Q: Which surface does this minibinder cover on its target, a DUF6881 domain-containing protein from Xanthomonadaceae?

Target sequence: MKYVKVKWIHDFLDEPIELYSELDDQLWEKRKIEIYADGRRDFASKAQSSGSAKLSICQLPPSAEISLDPQFIVLPLSAKSFEELWSAAVGRVAK

Starting binder: SEELERVLERYRPEFGESLGRAMAASVAAALEAAAERGEAVVDTIDELREEVRRRMSSLLQIVRGAPIPDEVLDALVADPEFRRHFRVRGQ

Predicted structure:
Amino acid sequence: MKYVKVKWIHDFLDEPIELYSELDDQLWEKRKIEIYADGRRDFASKAQSSGSAKLSICQLPPSAEISLDPQFIVLPLSAKSFEELWSAAVGRVAK
Amino acid sequence: SEELERVLERYRPEFGESLGRAMAASVAAALEAAAERGEAVVDTIDELREEVRRRMSSLLQIVRGAPIPDEVLDALVADPEFRRHFRVRGQ
Repeated sequence: MKYVKVKWIHDFLDEPIELYSELDDQLWEKRKIEIYADGRRDFASKAQSSGSAKLSICQLPPSAEISLDPQFIVLPLSAKSFEELWSAAVGRVAK
Repeated sequence: SEELERVLERYRPEFGESLGRAMAASVAAALEAAAERGEAVVDTIDELREEVRRRMSSLLQIVRGAPIPDEVLDALVADPEFRRHFRVRGQ
């Protein structure tokens, strides 16, 4: 599994400002976390989702391609960090 | 333009209120940067359309996980305000 954090620079309230992806070796998305400016979190996997978040139906572009667009900042992400964010997001919705 | 706005309104459930503007700004900035470096100049409207498709598909793969609809692409490329950001060799 590969893990990618993408910051999306914009002033919109209705779009995420950070996107976290768990990808297989072919860059297909297995889990996704979206974070909004007000702190709202949405997530998606094959088994469950929240809000409007859904798994990509396309492969994610390579990080070098993402970085060509100045709206995006690609950052390293560990599996441990992703799992912590995932558990927090999913546990919050389960209330 | 009215046509671009009408098309984007039809796709509002998929794109939200802001994504169409973010897409246009992203492509314009990328092509202006490439032109400043002397790297990319499109010769025809068809070449512009394909360059916009490629860059918009990258954006939408990241933020929507889906390709750009052809109708949106066509409306964007035809929009006079959007086209202001591009240089087409030979006009």

A: It covers a hydrophobic patch formed by the target's W8, I66 and F72, bordered by loops carrying F12, D14, E15, I57 to P61, D69 and Q71. The binder's second and third helices supply most contacts. All structures and binding verdicts here are computed, not measured.

Q: With the starting design as the current lead, does the S26M+R64S candidate hold the target more tightly?

A: Seemingly not; its predicted grip loosens, and it has no reliable pose. In the lead, binder S26 hydrogen-bonds to target D69 and Q71, and binder R64 forms a salt bridge with target E15. Methionine lacks the hydroxyl and serine the charge, so either substitution could be responsible.

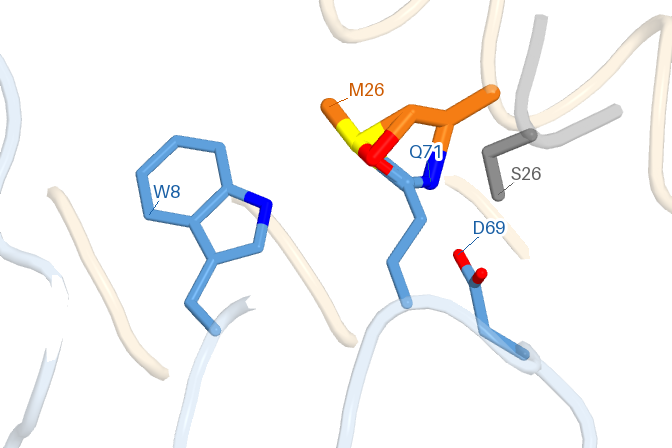
S26M near target W8, D69 and Q71, with the old side chain gray, the new one orange and target residues blue. Dashes in these pictures mark polar contacts in a single prediction; only those that persist from model to model count as bonds in the text.

Q: Is G65F a stronger or weaker binder than the current lead?

A: Weaker, as modelled. Binder G65 makes a backbone-to-backbone hydrogen bond with target I57, whereas the candidate's placement is uncertain. This loop probably needs glycine's small size or backbone freedom to approach so closely.

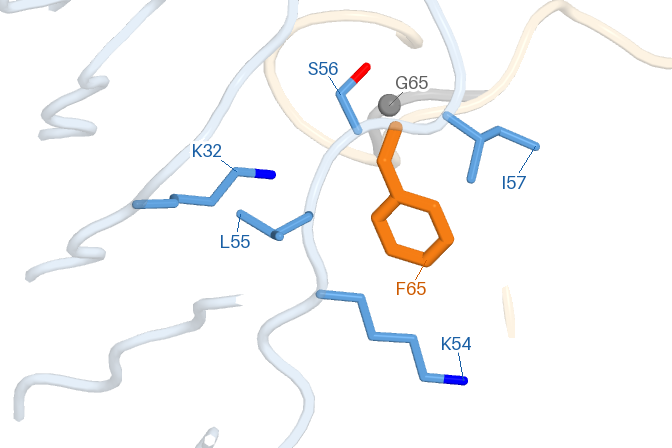
G65F with target K32, K54, L55, S56 and I57.

Q: If E17P+R21H were built, would it beat the current lead?

A: Probably not; they are predicted to be even. Binder E17 has a backbone hydrogen bond to target D14, which proline only grazes, while binder position 21 brushes target F12 either way. Packing of binder L19 on target W8 and binder A66 on target I57 also disappears, so these contacts look dispensable.

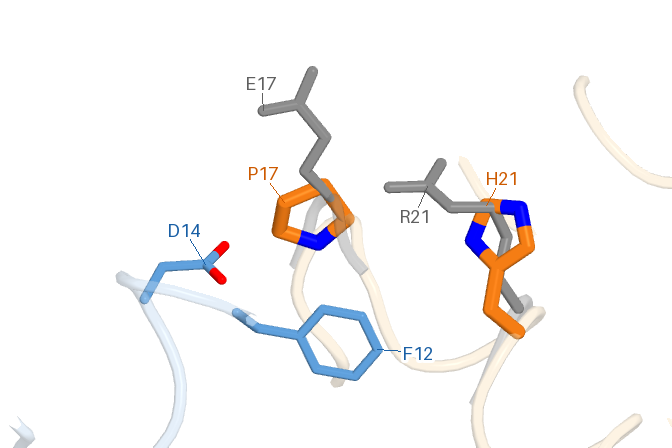
E17P and R21H with target F12 and D14.

Q: Is binding worse or better with A24S+I45R?

A: Better in the prediction, so this becomes the current lead. Neither position steadily touches the target, before or after. Elsewhere, binder R54, L59 and I62 gain packing on target E65, W8 and L19 respectively, while the binder's E17 bond and A66 packing go. The helices may settle differently, but neither substitution can be credited alone.

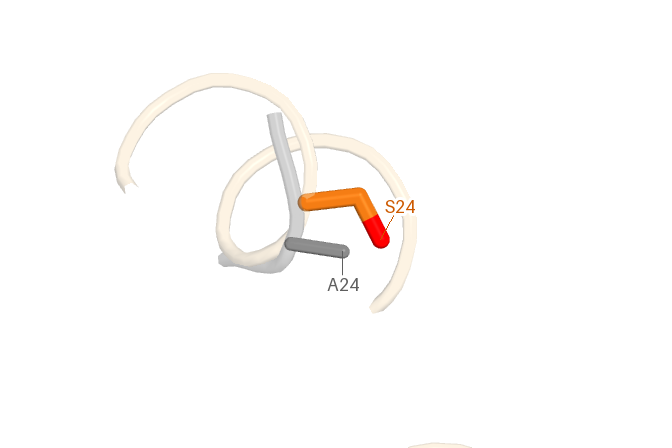
A24S, with no target residue near enough to draw.

Q: Does L59K tighten the hold?

A: Apparently not; the computed hold slackens. Like leucine, lysine in the binder's third helix packs against target W8 and F72, and it adds a salt bridge to target D69 and a hydrogen bond to Q71. However, binder S26 and G65 lose their bonds to target Q71 and S56. Placing a charge beside the aromatic patch may cost more than the new bonds return.

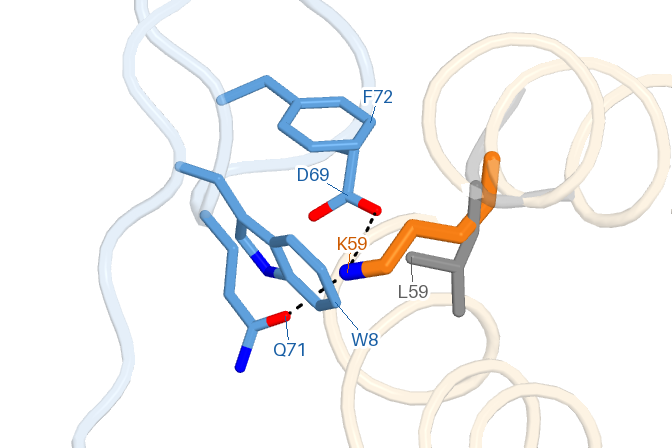
L59K with target W8, D69, Q71 and F72.

Q: Is V63I stronger or weaker than the current lead?

A: It is predicted to be weaker. Both side chains rest on target W8 and F72. With isoleucine, though, binder S18 switches its hydrogen bond from target D14 to E15, binder S26 releases target Q71, and binder I62 leaves target L19. The extra carbon may nudge a snug interface out of place.

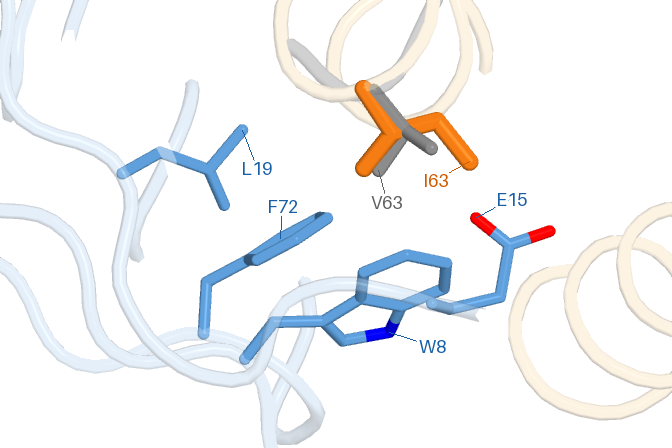
V63I with target W8, E15, L19 and F72.

Q: Would A22L+L59M+V63I, once made, outperform the current lead?

A: Probably not; it is expected to fall short, and no dependable pose emerges. In the lead, binder A22 lies against target F12 with a backbone bond to Q71, while binder L59 and V63 cover target W8 and F72. Leucine could crowd position 22, but V63I already hurts alone, so the other substitutions' effects remain unclear.

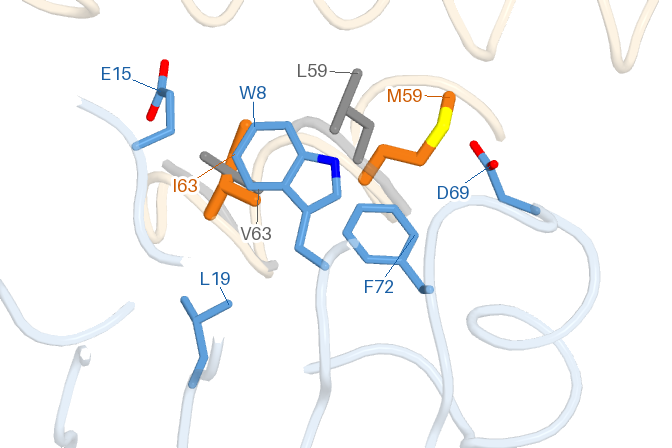
V63I and L59M with target W8, E15, L19, D69 and F72.

Q: Does R21N+I62D make binding worse or better?

A: Far worse, by prediction, with no trustworthy pose. In the lead, binder R21 leans on target F12, and binder I62 nestles among target L19, P61, I66 and F72. Burying aspartate among those nonpolar residues is the likelier problem, although shortening position 21 may contribute.

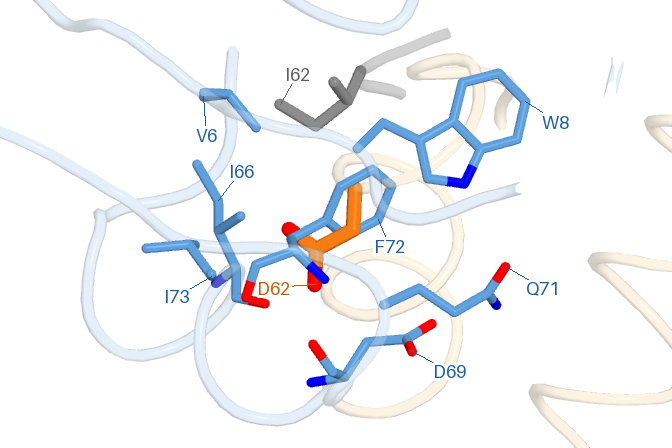
I62D, laid onto the earlier design's pose, with target V6, W8, I66, D69, Q71, F72 and I73.

Q: Does L59D grip more tightly?

A: Seemingly not; the modelled grip is much looser and the placement uncertain. A short, acidic side chain replaces the leucine covering target W8 and F72, and could also repel target D69. Since lysine fares poorly too, this binder position appears to prefer a nonpolar residue.

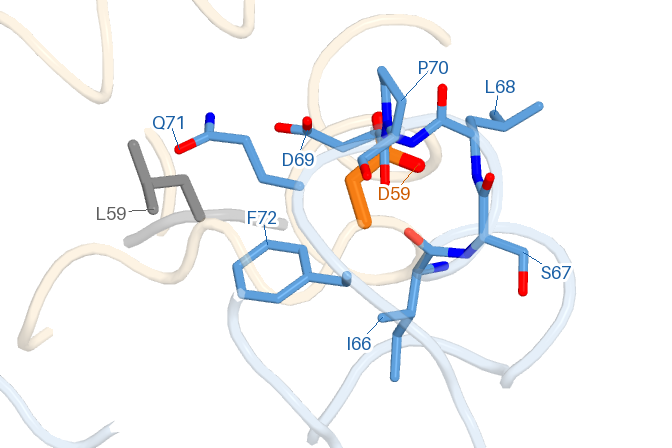
L59D, laid onto the earlier design's pose, with target I66, D69, Q71 and F72 among the residues drawn.

Q: Is S18Y+R54K the stronger or weaker binder?

A: Much weaker, as computed, and without a credible pose. In the lead, binder S18 fits against target F12 and E15 and hydrogen-bonds to D14, while binder R54 lies against target E65. Tyrosine may be too large for that loop, though the milder lysine substitution is not tested separately.

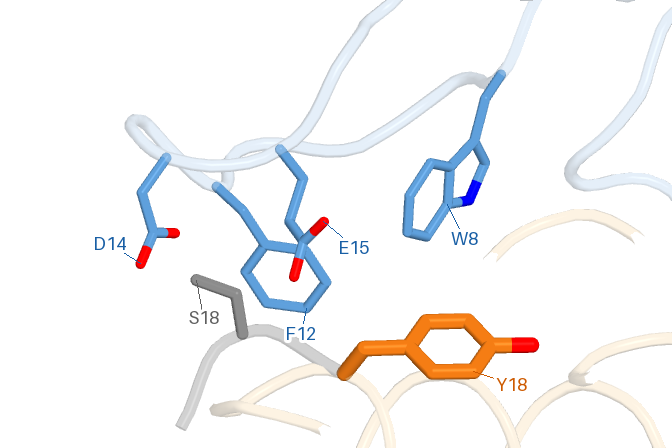
S18Y with target W8, F12, D14 and E15.

Q: Assuming A33Q+I62L were built, would it beat the current lead?

A: Most likely, yes, according to the prediction, and it takes over as lead. Binder A33 has no steady contact, whereas glutamine reaches the backbone of target L68 with a hydrogen bond. At binder position 62, leucine retains target I66 and F72 but exchanges target L19 and P61 for V6 and L60. The polar reach, the differently branched hydrophobe or both could help.

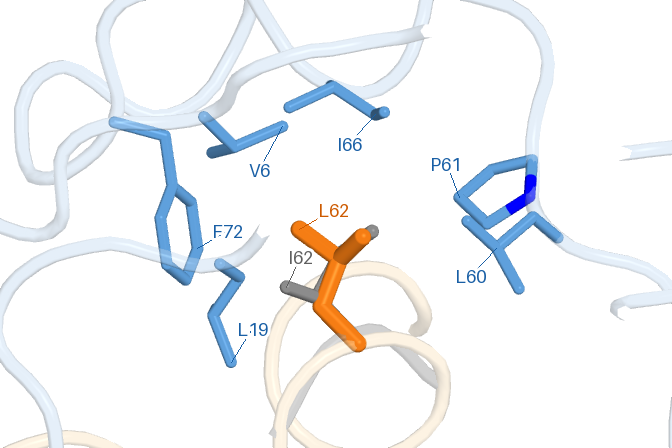
I62L with target V6, L19, L60, P61, I66 and F72.

Q: Is binding worse or better with R21Y+R54F+Q61Y?

A: The prediction is far worse, leaving no convincing pose. In the lead, binder R21 and R54 rest on target F12 and E65, and binder Q61 packs against target C58 and P61 while bonding to the backbone of Q59. Rigid rings may suit these edges less than flexible polar chains, but the blame cannot be divided.

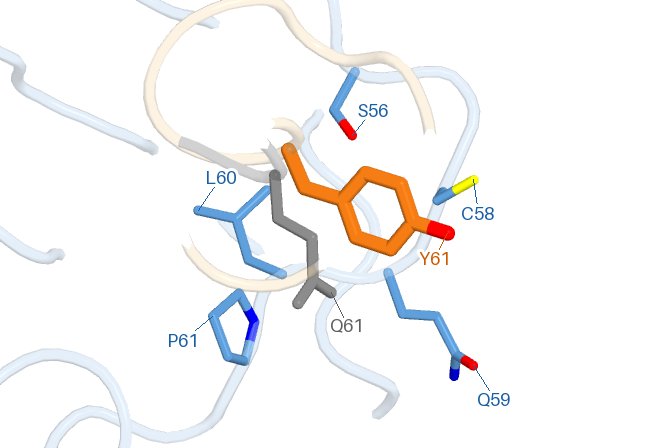
Q61Y with target S56, C58, Q59, L60 and P61.

Q: Does L60F hold on more firmly?

A: It seems not; the predicted hold weakens. Neither side chain at this position in the binder's third helix steadily meets the target, and the only gain is binder S18 packing against target E15. The contacts do not explain the decline.

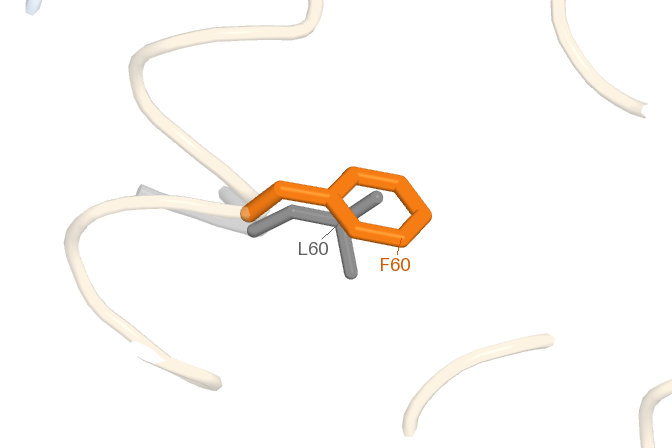
L60F, with no target residue within drawing range.

Q: Is Q61E+R64A stronger or weaker than the current lead?

A: Far weaker in the model. Glutamate at binder position 61 still packs against target C58 and P61, but lacks the amide that donates a hydrogen bond to target Q59's backbone. Alanine at binder position 64 gives up the salt bridge to target E15 and merely skims K54. Both also make the binder more negative, which may suit this acidic site poorly.

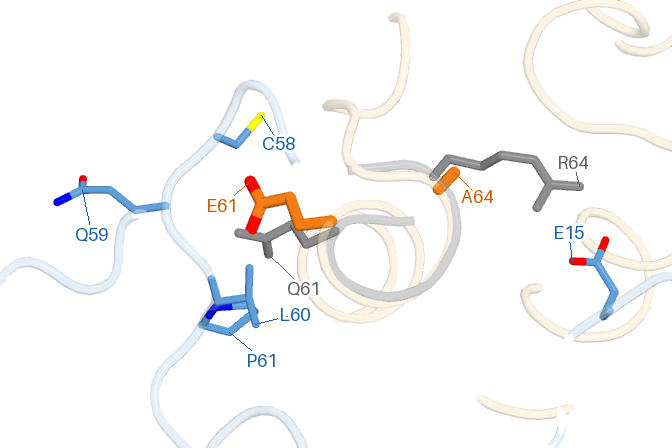
Q61E and R64A with target E15, C58, Q59, L60 and P61.

Q: Would a real A30F+A34L+S58A+F82L candidate outdo the current lead?

A: Most likely, as predicted, making it the new lead. Binder positions 30, 34 and 82 have no steady target contact before or after. Binder S58 gives up a hydrogen bond to target E65's backbone, and alanine lightly touches target P61, E65 and I66. Binder R55 gains packing on target L68 and D69, while binder S26 and Q61 lose bonds to target Q71 and Q59. Altered packing within the binder may help, but no substitution is isolated.

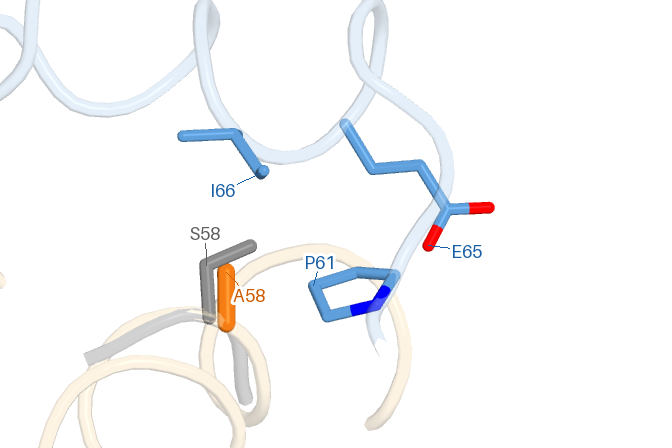
S58A with target P61, E65 and I66.

Q: Does F15Y+M56F+L60F worsen or improve binding?

A: It improves predicted binding, and all three carry forward. Binder Y15 just grazes target E15, where phenylalanine had no steady contact, and binder positions 56 and 60 stay off the target. Elsewhere, binder R53 gains a salt bridge to target E65, and binder S57 bonds to that glutamate and packs against target P61. L60F hurts alone in an earlier lead, so its effect may depend on its neighbours, or the other substitutions may outweigh it.

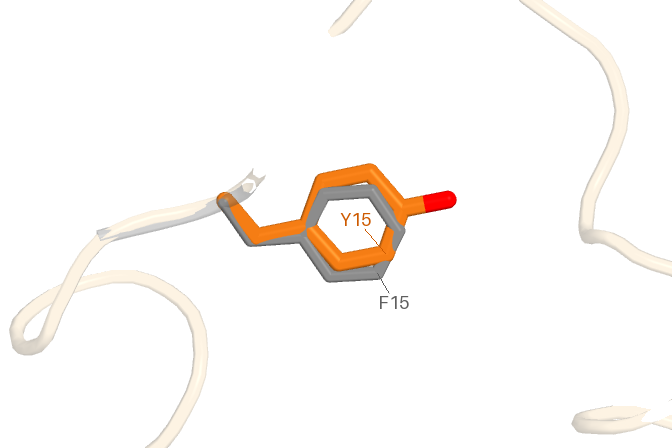
F15Y, with no target residue close enough to show.

Q: Does L19F hold the target more tightly?

A: Seemingly yes; its computed grip tightens, and it becomes the lead. Both side chains in the binder's second helix only brush target E15, and binder S18 stops packing against that residue. These contacts leave the gain unexplained, though the ring might improve the binder's internal packing.

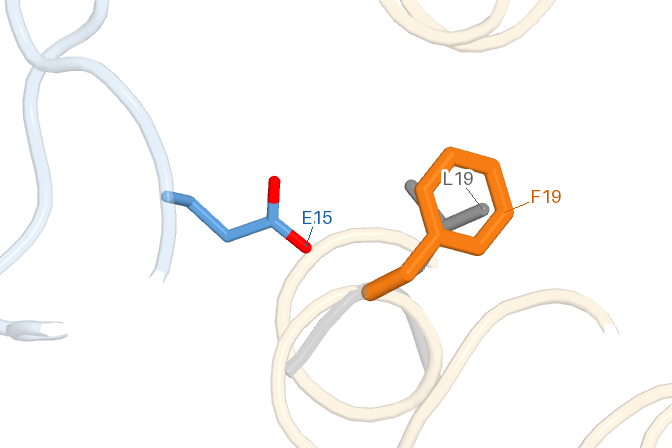
L19F with target E15.

Q: Which design is best overall?

A: That last candidate, which is predicted to bind far better than the start, with a confidently modelled interface. It carries F15Y+L19F+A24S+A30F+A33Q+A34L+I45R+M56F+S58A+L60F+I62L+F82L.

Final binder: SEELERVLERYRPEYGESFGRAMSASVAAFLEQLAERGEAVVDTRDELREEVRRRFSALFQLVRGAPIPDEVLDALVADPELRRHFRVRGQ

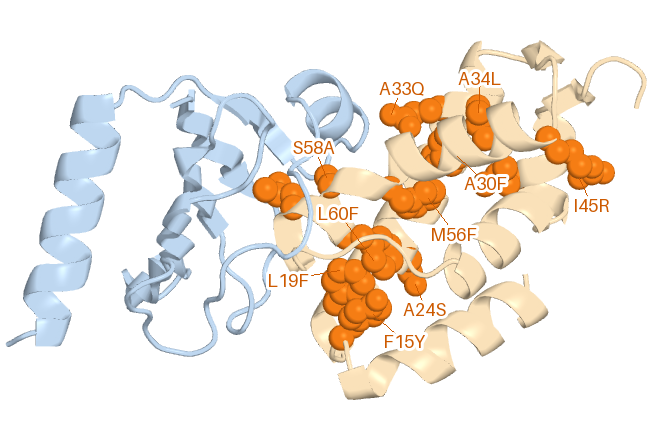
The final complex, with the target pale blue, the binder pale orange and side chains that differ from the start as orange spheres.

Q: What does this target want from a binder?

A: The predictions favor closely fitted nonpolar side chains at the centre: binder L59 and V63 on target W8 and F72, and binder L62 against target V6, L60, I66 and F72. They favor small residues at close approaches, with binder S18 and A22 by target F12, and binder G65 beside target I57.

Around the rim, the favored design pairs binder R64, R53 and R55 with target E15, E65 and D69 respectively. Binder S26, Q33 and Q61 add hydrogen bonds to target D69 and the backbones of L68 and Q59.

The predictions discourage charge at binder position 59 and extra bulk at 63 or 65. Less certainly, since these come in combinations, they discourage aspartate at 62, aromatic rings at 18 or 61, and losing R64. Positions with little target contact also deserve attention, because they feature in every predicted improvement.